# A nanobody against a HEPN domain-containing protein

The target is a HEPN domain-containing protein from Gammaproteobacteria: MTNSVLNSHKDPHLNACINWTLDSSGLYCEGYFDGASRLVSELKQNNMGIDSLVYPIAFLYRQYLELKIKYMIRDSRLLLGEKGTFPTHHKISDLWGTVNGNILKVIKDVDPNLANHIPKSELKMVQGLINDFSEYDPDSMAFRYPTGKGGDKHLDGLKYVNLELLEAKMLELKELLDKFDMAIDFLRDLQRDYQQFT

The starting binder is a nanobody of 121 residues: QVQLVESGGGLVQAGGSLRLSCAASGFTGRPPGMAWYRQAPGKEREWVAAIFGKRGRTRYADSVKGRFTISRDNAKNTVYLQMNSLKPEDTAVYYCNVKDTSFFSRIYDYWGQGTQVTVSA

The site on the target is mostly helical. It brings together Leu79 to Gly81, a stretch from Lys108 to His117, and another from Ala183 to Phe197, mixing aliphatic, aromatic and polar side chains. The nanobody carries three variable loops, CDR1 to CDR3, on its framework. Numbering runs sequentially along each chain and follows no antibody scheme.

Every structure and outcome here is computed, and none is measured in an assay. Each round edits the best design so far, and edits carry forward only when they improve on it.

## The three binding loops

Round 1 changes proline 32 to lysine in CDR1 and threonine 101 to isoleucine in CDR3. Think of the pair as a downgrade to predicted binding. Neither the starting design nor this variant can be placed reliably on the target, so contacts cannot explain the result.

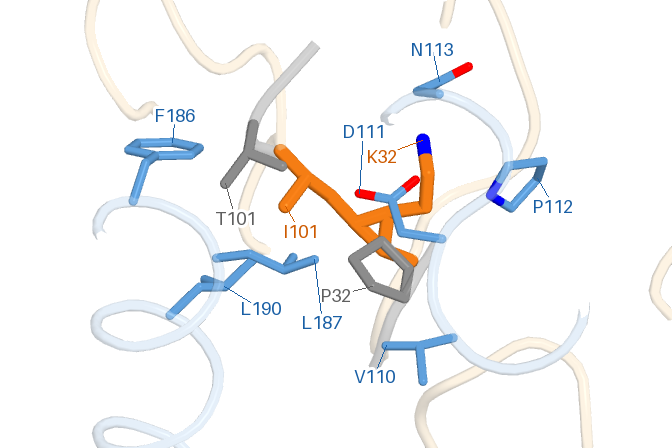
Proline 32 to lysine and threonine 101 to isoleucine, with old side chains gray, new ones orange, and target residues, including Val110, Asp111 and Asn113, blue. These views use one predicted model apiece and draw its polar contacts as dashes; the discussion ignores those that don't recur across predictions.

Round 2 changes phenylalanine 52 to leucine in CDR2 and serine 105 to leucine in CDR3. Predicted affinity goes down. The binding geometry remains uncertain, and the effects of the two edits cannot be separated.

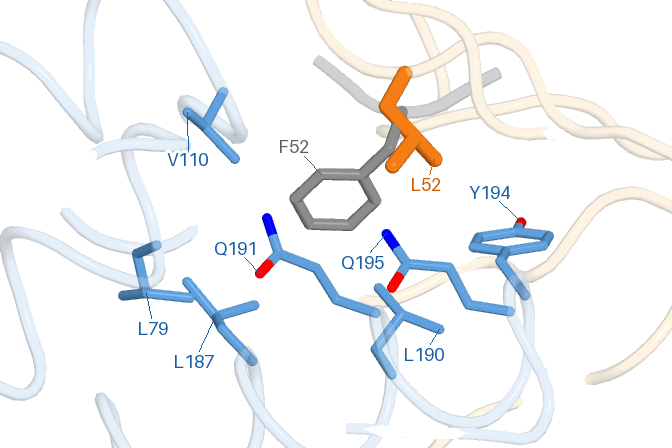
Phenylalanine 52 to leucine, with target Val110, Leu190 and Tyr194.

Round 3 changes glycine 53 to phenylalanine in CDR2 and lysine 99 to serine in CDR3. Relative to the best design so far, still the starting sequence, the pair seems to disfavor the modelled complex. Again there are no dependable contacts to interpret.

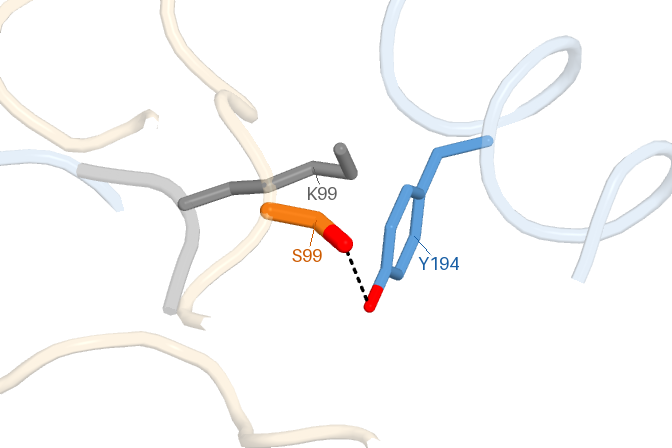
Lysine 99 to serine beside target Tyr194, with the old binder superimposed on the new pose.

Round 4 tests phenylalanine 104 to tyrosine in CDR3, and the call on predicted binding is strongly favorable. The nanobody now takes a credible position on the target. Its Tyr104 lies against target Asn113, Leu114, His117, Ala183, Phe186 and Leu187, and forms hydrogen bonds to Asp111 and the backbone of Leu114.

Tyrosine differs from phenylalanine only by a hydroxyl, which can both donate and accept hydrogen bonds. Either ring could probably fill this pocket, but the hydroxyl may fix it in place by satisfying the polar groups there. Tyr104 carries forward.

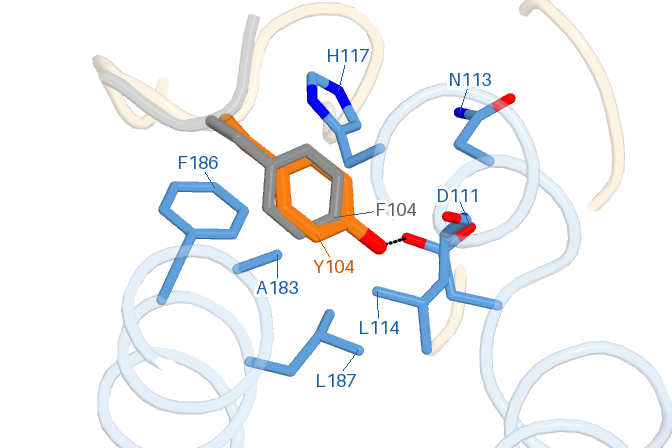
Phenylalanine 104 to tyrosine, with target Asp111, Leu114, His117 and Phe186.

## Around target Tyr194 and Asp111

Round 5 changes glycine 33 to leucine in CDR1. Think of this as a large downgrade to predicted binding. The backbone of binder Gly33 forms a hydrogen bond to target Tyr194, whereas the leucine variant has no reliable placement. Glycine's lack of a side chain may be what permits such a close approach.

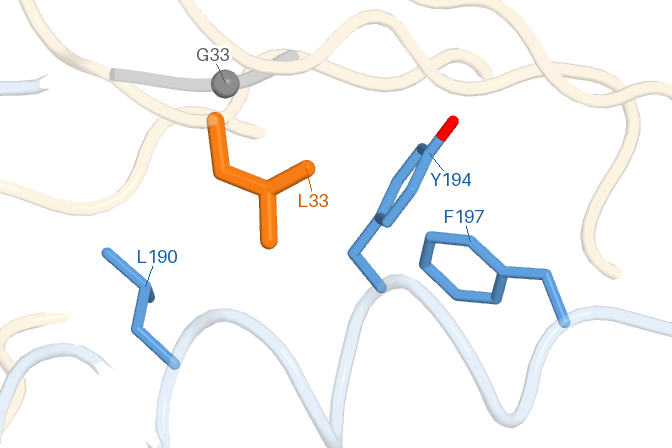
Glycine 33 to leucine, with target Leu190, Tyr194 and Phe197.

Round 6 changes phenylalanine 52 to methionine and tyrosine 104 to arginine. Predicted affinity falls sharply. Beforehand, binder Phe52 rests on target Val110, Leu190, Gln191 and Tyr194, while Tyr104 fills its pocket. Afterward, the complex is poorly defined. Two rigid rings become flexible chains at once, so this round alone cannot apportion the loss.

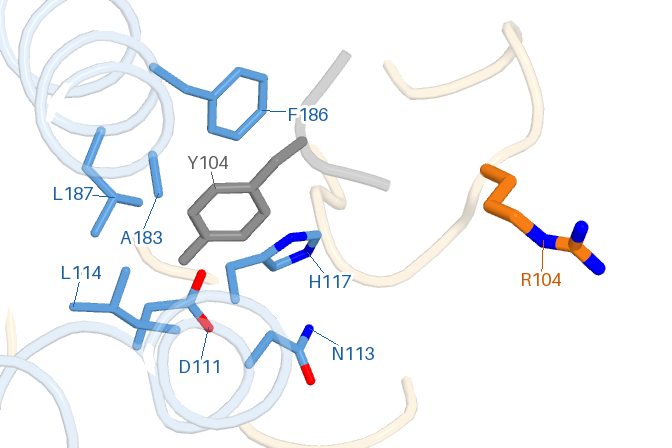
Tyrosine 104 to arginine near target Asp111 and Phe186, with the variant superimposed on the earlier pose.

Round 7 changes glycine 33 to alanine. Relative to the best design so far, the edit is predicted to strongly disfavor complex formation. The arrangement that brings the binder's backbone to target Tyr194 is no longer found with confidence. Even a methyl group seems too much, either because it crowds the contact or because it restricts the shape of the loop.

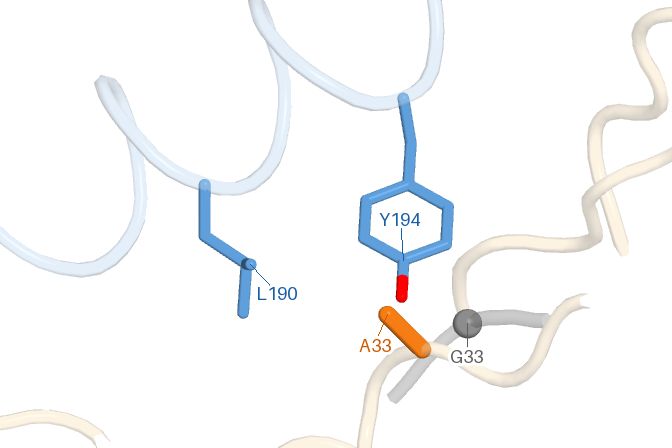
Glycine 33 to alanine, with target Leu190 and Tyr194.

Round 8 evaluates alanine 50 to tryptophan in CDR2, and the computed effect on binding is unfavorable. Binder Ala50 sits against target Tyr194. Tryptophan keeps that contact and adds a hydrogen bond to the same residue's backbone, but other contacts shift. Binder Trp47 trades packing against target Gln196 for Phe197, and binder Arg59 loses its packing against target Gln195. The bulky ring may cost more in disturbed packing than its hydrogen bond returns.

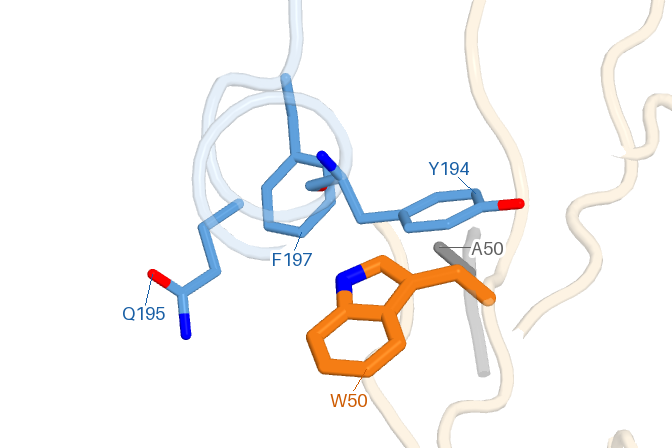
Alanine 50 to tryptophan, with target Tyr194, Gln195 and Phe197.

## The edge at target Lys108 to Pro112

Round 9 changes glycine 53 to lysine in CDR2. Think of it as a major downgrade to expected binding. Binder Gly53 only grazes target Asp109, and although lysine might seem a natural partner for that acid, the variant cannot be docked convincingly. The loop may need glycine's small size or backbone freedom here.

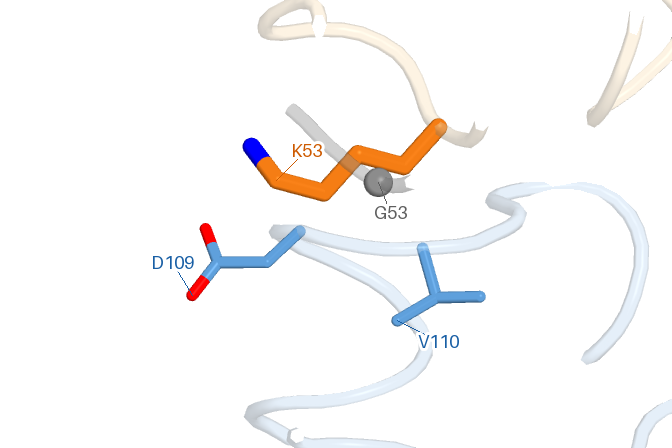
Glycine 53 to lysine, with target Asp109 and Val110.

Round 10 changes arginine 30 to asparagine in CDR1. Predicted affinity drops. Binder Arg30 forms a hydrogen bond to the backbone of target Lys108, while the shorter asparagine merely brushes target Pro112. Binder Lys54 picks up a bond to the Lys108 backbone, apparently without making up for arginine's reach.

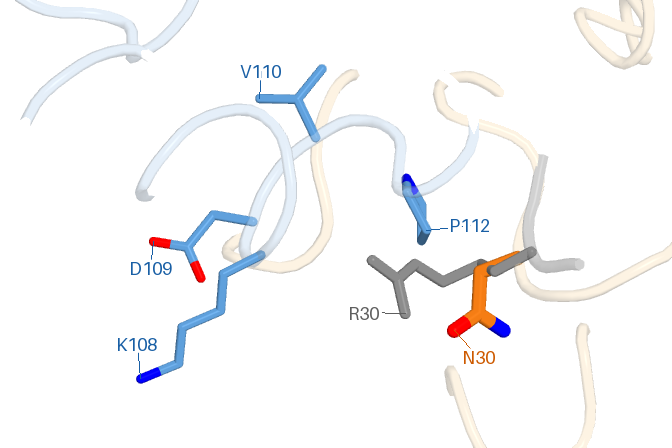
Arginine 30 to asparagine, with target Lys108 and Pro112.

## The target helix from Ala183 to Gln195

Round 11 changes glycine 33 to aspartate. Compared with the best design so far, this seems to weigh heavily against the modelled complex. No trustworthy arrangement replaces the one in which Gly33 bonds to target Tyr194. An acidic side chain fares as poorly as the nonpolar ones, which points to space or loop geometry as the constraint.

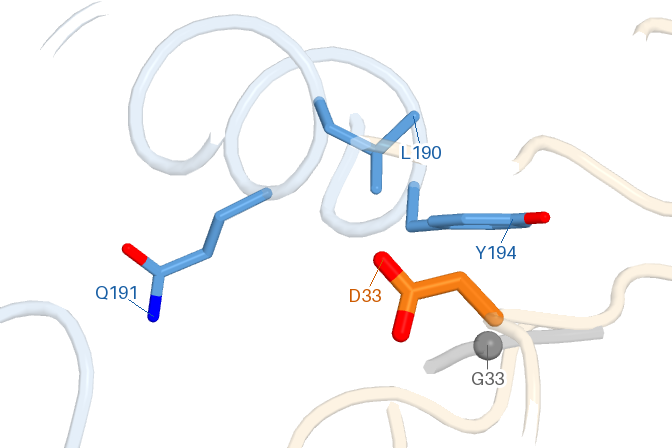
Glycine 33 to aspartate near target Leu190, Gln191 and Tyr194, with the variant superimposed on the earlier pose.

Round 12 tests methionine 34 to leucine in CDR1 with phenylalanine 52 to isoleucine, and the prediction for binding is strongly unfavorable. Binder Met34 makes only glancing contact with target Tyr194, whereas Phe52 covers a patch from Val110 to Tyr194. The variant's position is uncertain. Losing the flat ring is a plausible cause, but neither edit is tested alone.

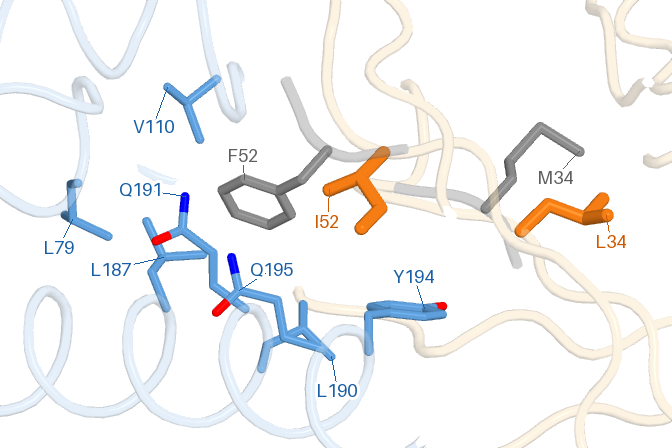
Methionine 34 to leucine and phenylalanine 52 to isoleucine, with target Val110, Gln191 and Tyr194.

Round 13 changes tyrosine 104 to arginine on its own. Think of it as a large downgrade to predicted binding. Tyrosine's packing and hydrogen bonds give way to an ill-defined complex, so this edit suffices for a loss like that in round 6. Arginine could in principle pair with target Asp111, but its charge probably suits the pocket's nonpolar walls poorly.

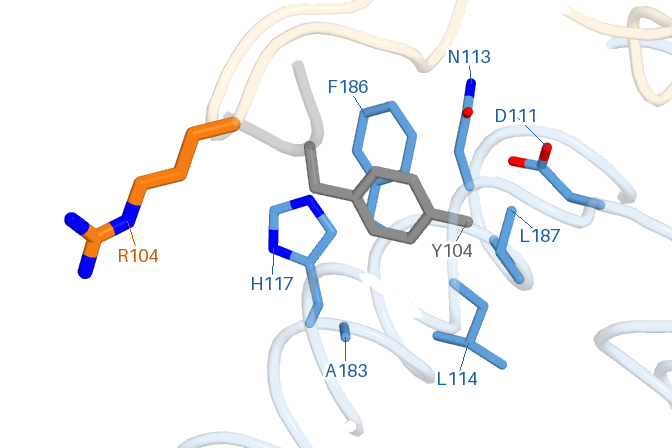
Tyrosine 104 to arginine among target Asp111, Leu114 and Leu187, with the variant superimposed on the earlier pose.

Round 14 changes tyrosine 104 to glycine. Computed affinity falls steeply. No side chain remains to fill the space by target Leu114, Phe186 and Leu187, and the binder loses its clear placement. Together with the phenylalanine and arginine results, this suggests that the pocket needs both ring and hydroxyl.

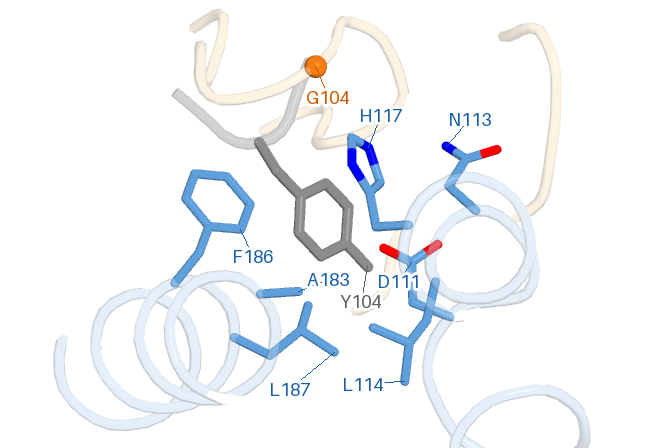
Tyrosine 104 to glycine among target Leu114, Phe186 and Leu187, with the variant superimposed on the earlier pose.

## Across the site from target Asp109 to Tyr194

Round 15 changes arginine 55 to alanine in CDR2 and serine 105 to glutamate in CDR3. Relative to the best design so far, the pair is predicted to favor complex formation. Binder Arg55 gives up a salt bridge with target Asp109, and Ala55 bonds to that residue through its backbone. Position 105 skims target Phe186 before and after, while the binder's framework Tyr37 gains a hydrogen bond to target Gln196.

Salt bridges exposed to water often contribute little, which may explain why this one can be spared. Neither edit can take sole credit, and both carry forward.

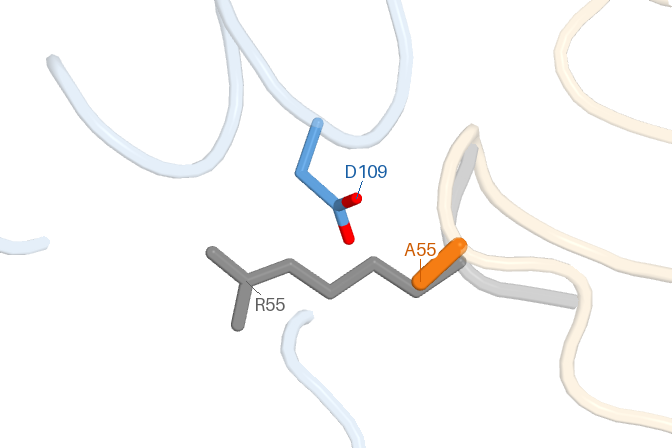
Arginine 55 to alanine, with target Asp109.

Round 16 tests glycine 33 to leucine in this updated design, and the call on predicted binding is strongly unfavorable. This time the contacts can be read: Leu33 presses against target Leu190 and Tyr194, but its backbone no longer bonds to Tyr194. Binder Ala35 loses its packing against Tyr194, Trp47 its bond to that residue's backbone, and Tyr37 its bond to target Gln196.

Binder Trp47, Ala50 and Arg59 gain contacts with target Thr198, Phe197 and Tyr194, respectively. The side chain appears to force a rearrangement in which new packing cannot repay the lost hydrogen bonds.

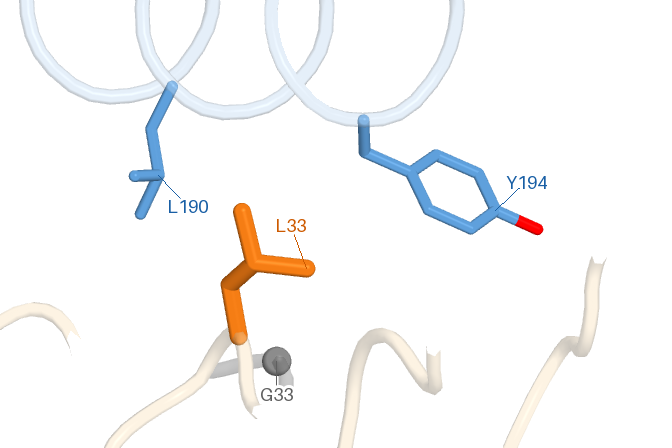
Glycine 33 to leucine, with target Leu190 and Tyr194.

Round 17 changes phenylalanine 103 to valine in CDR3. Think of this as an upgrade to predicted binding. Both side chains make only marginal contact with target Phe186, so the contacts do not explain the gain. The smaller, branched residue might help shape the loop beside Tyr104. Val103 carries forward.

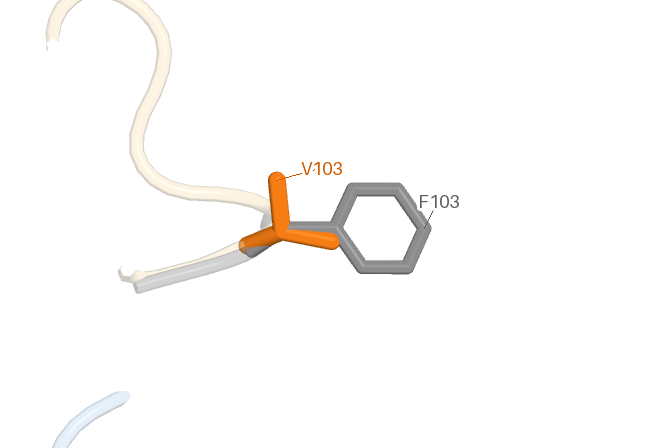
Phenylalanine 103 to valine, with no target residue near enough to be drawn.

Round 18 changes lysine 54 to asparagine in CDR2 and lysine 99 to arginine in CDR3. Predicted affinity drops sharply. Binder position 54 keeps its packing and backbone hydrogen bond with target Asp109. Arg99 gains a salt bridge with target Asp193 and retains the backbone bond to Tyr194, but lacks lysine's packing against that tyrosine.

Binder Trp47 also loses its bond to the Tyr194 backbone, and Trp47 and Phe52 exchange packing against target Gln195 for Phe197 and Leu190, respectively. Disruption around Tyr194 may outweigh the new charge pair, though the two edits are not separated.

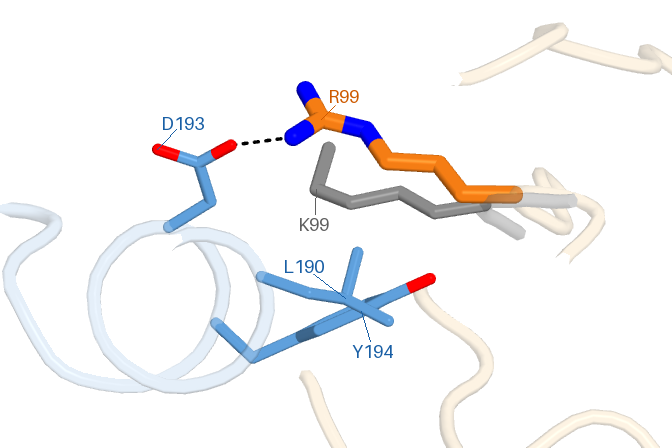
Lysine 99 to arginine, with target Leu190, Asp193 and Tyr194.

## The whole interface

The best design overall comes from round 17: QVQLVESGGGLVQAGGSLRLSCAASGFTGRPPGMAWYRQAPGKEREWVAAIFGKAGRTRYADSVKGRFTISRDNAKNTVYLQMNSLKPEDTAVYYCNVKDTSVYERIYDYWGQGTQVTVSA

It carries phenylalanine 104 to tyrosine, arginine 55 to alanine, serine 105 to glutamate and phenylalanine 103 to valine. Its predicted binding is far better than that of the starting design, although the interface is modelled with only moderate confidence.

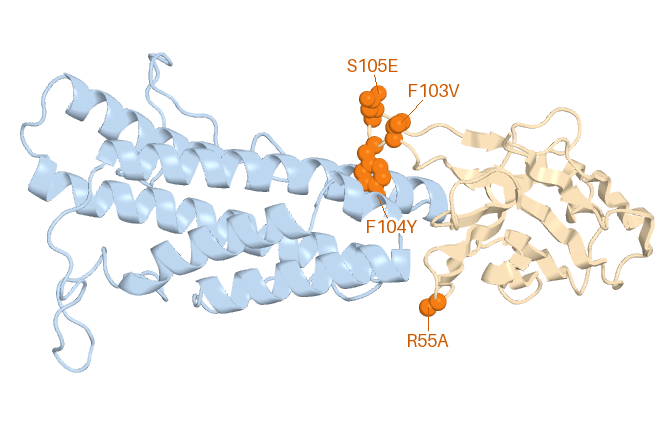
The final complex, with the target pale blue, the binder pale orange, and side chains that differ from the start as orange spheres.

The predictions favor a binder that holds this target in two main places. One is the pocket between target Asp111, Leu114 and Phe186, where tyrosine at binder position 104 does far better than phenylalanine, arginine or glycine. The other is target Tyr194, surrounded by binder Gly33, Ala35, Trp47, Ala50, Phe52 and Lys99. There the predictions favor glycine at 33 and a small residue at 50. An aromatic ring at 52 and lysine at 99 also look worth keeping, though that evidence comes from paired edits.

At the edges, the predictions favor binder Arg30, Gly53 and Val103, with Ala55 and Glu105 taken together. They argue against adding side chains at the two glycines, crowding target Tyr194, or giving up a close fit for an extra salt bridge or hydrogen bond.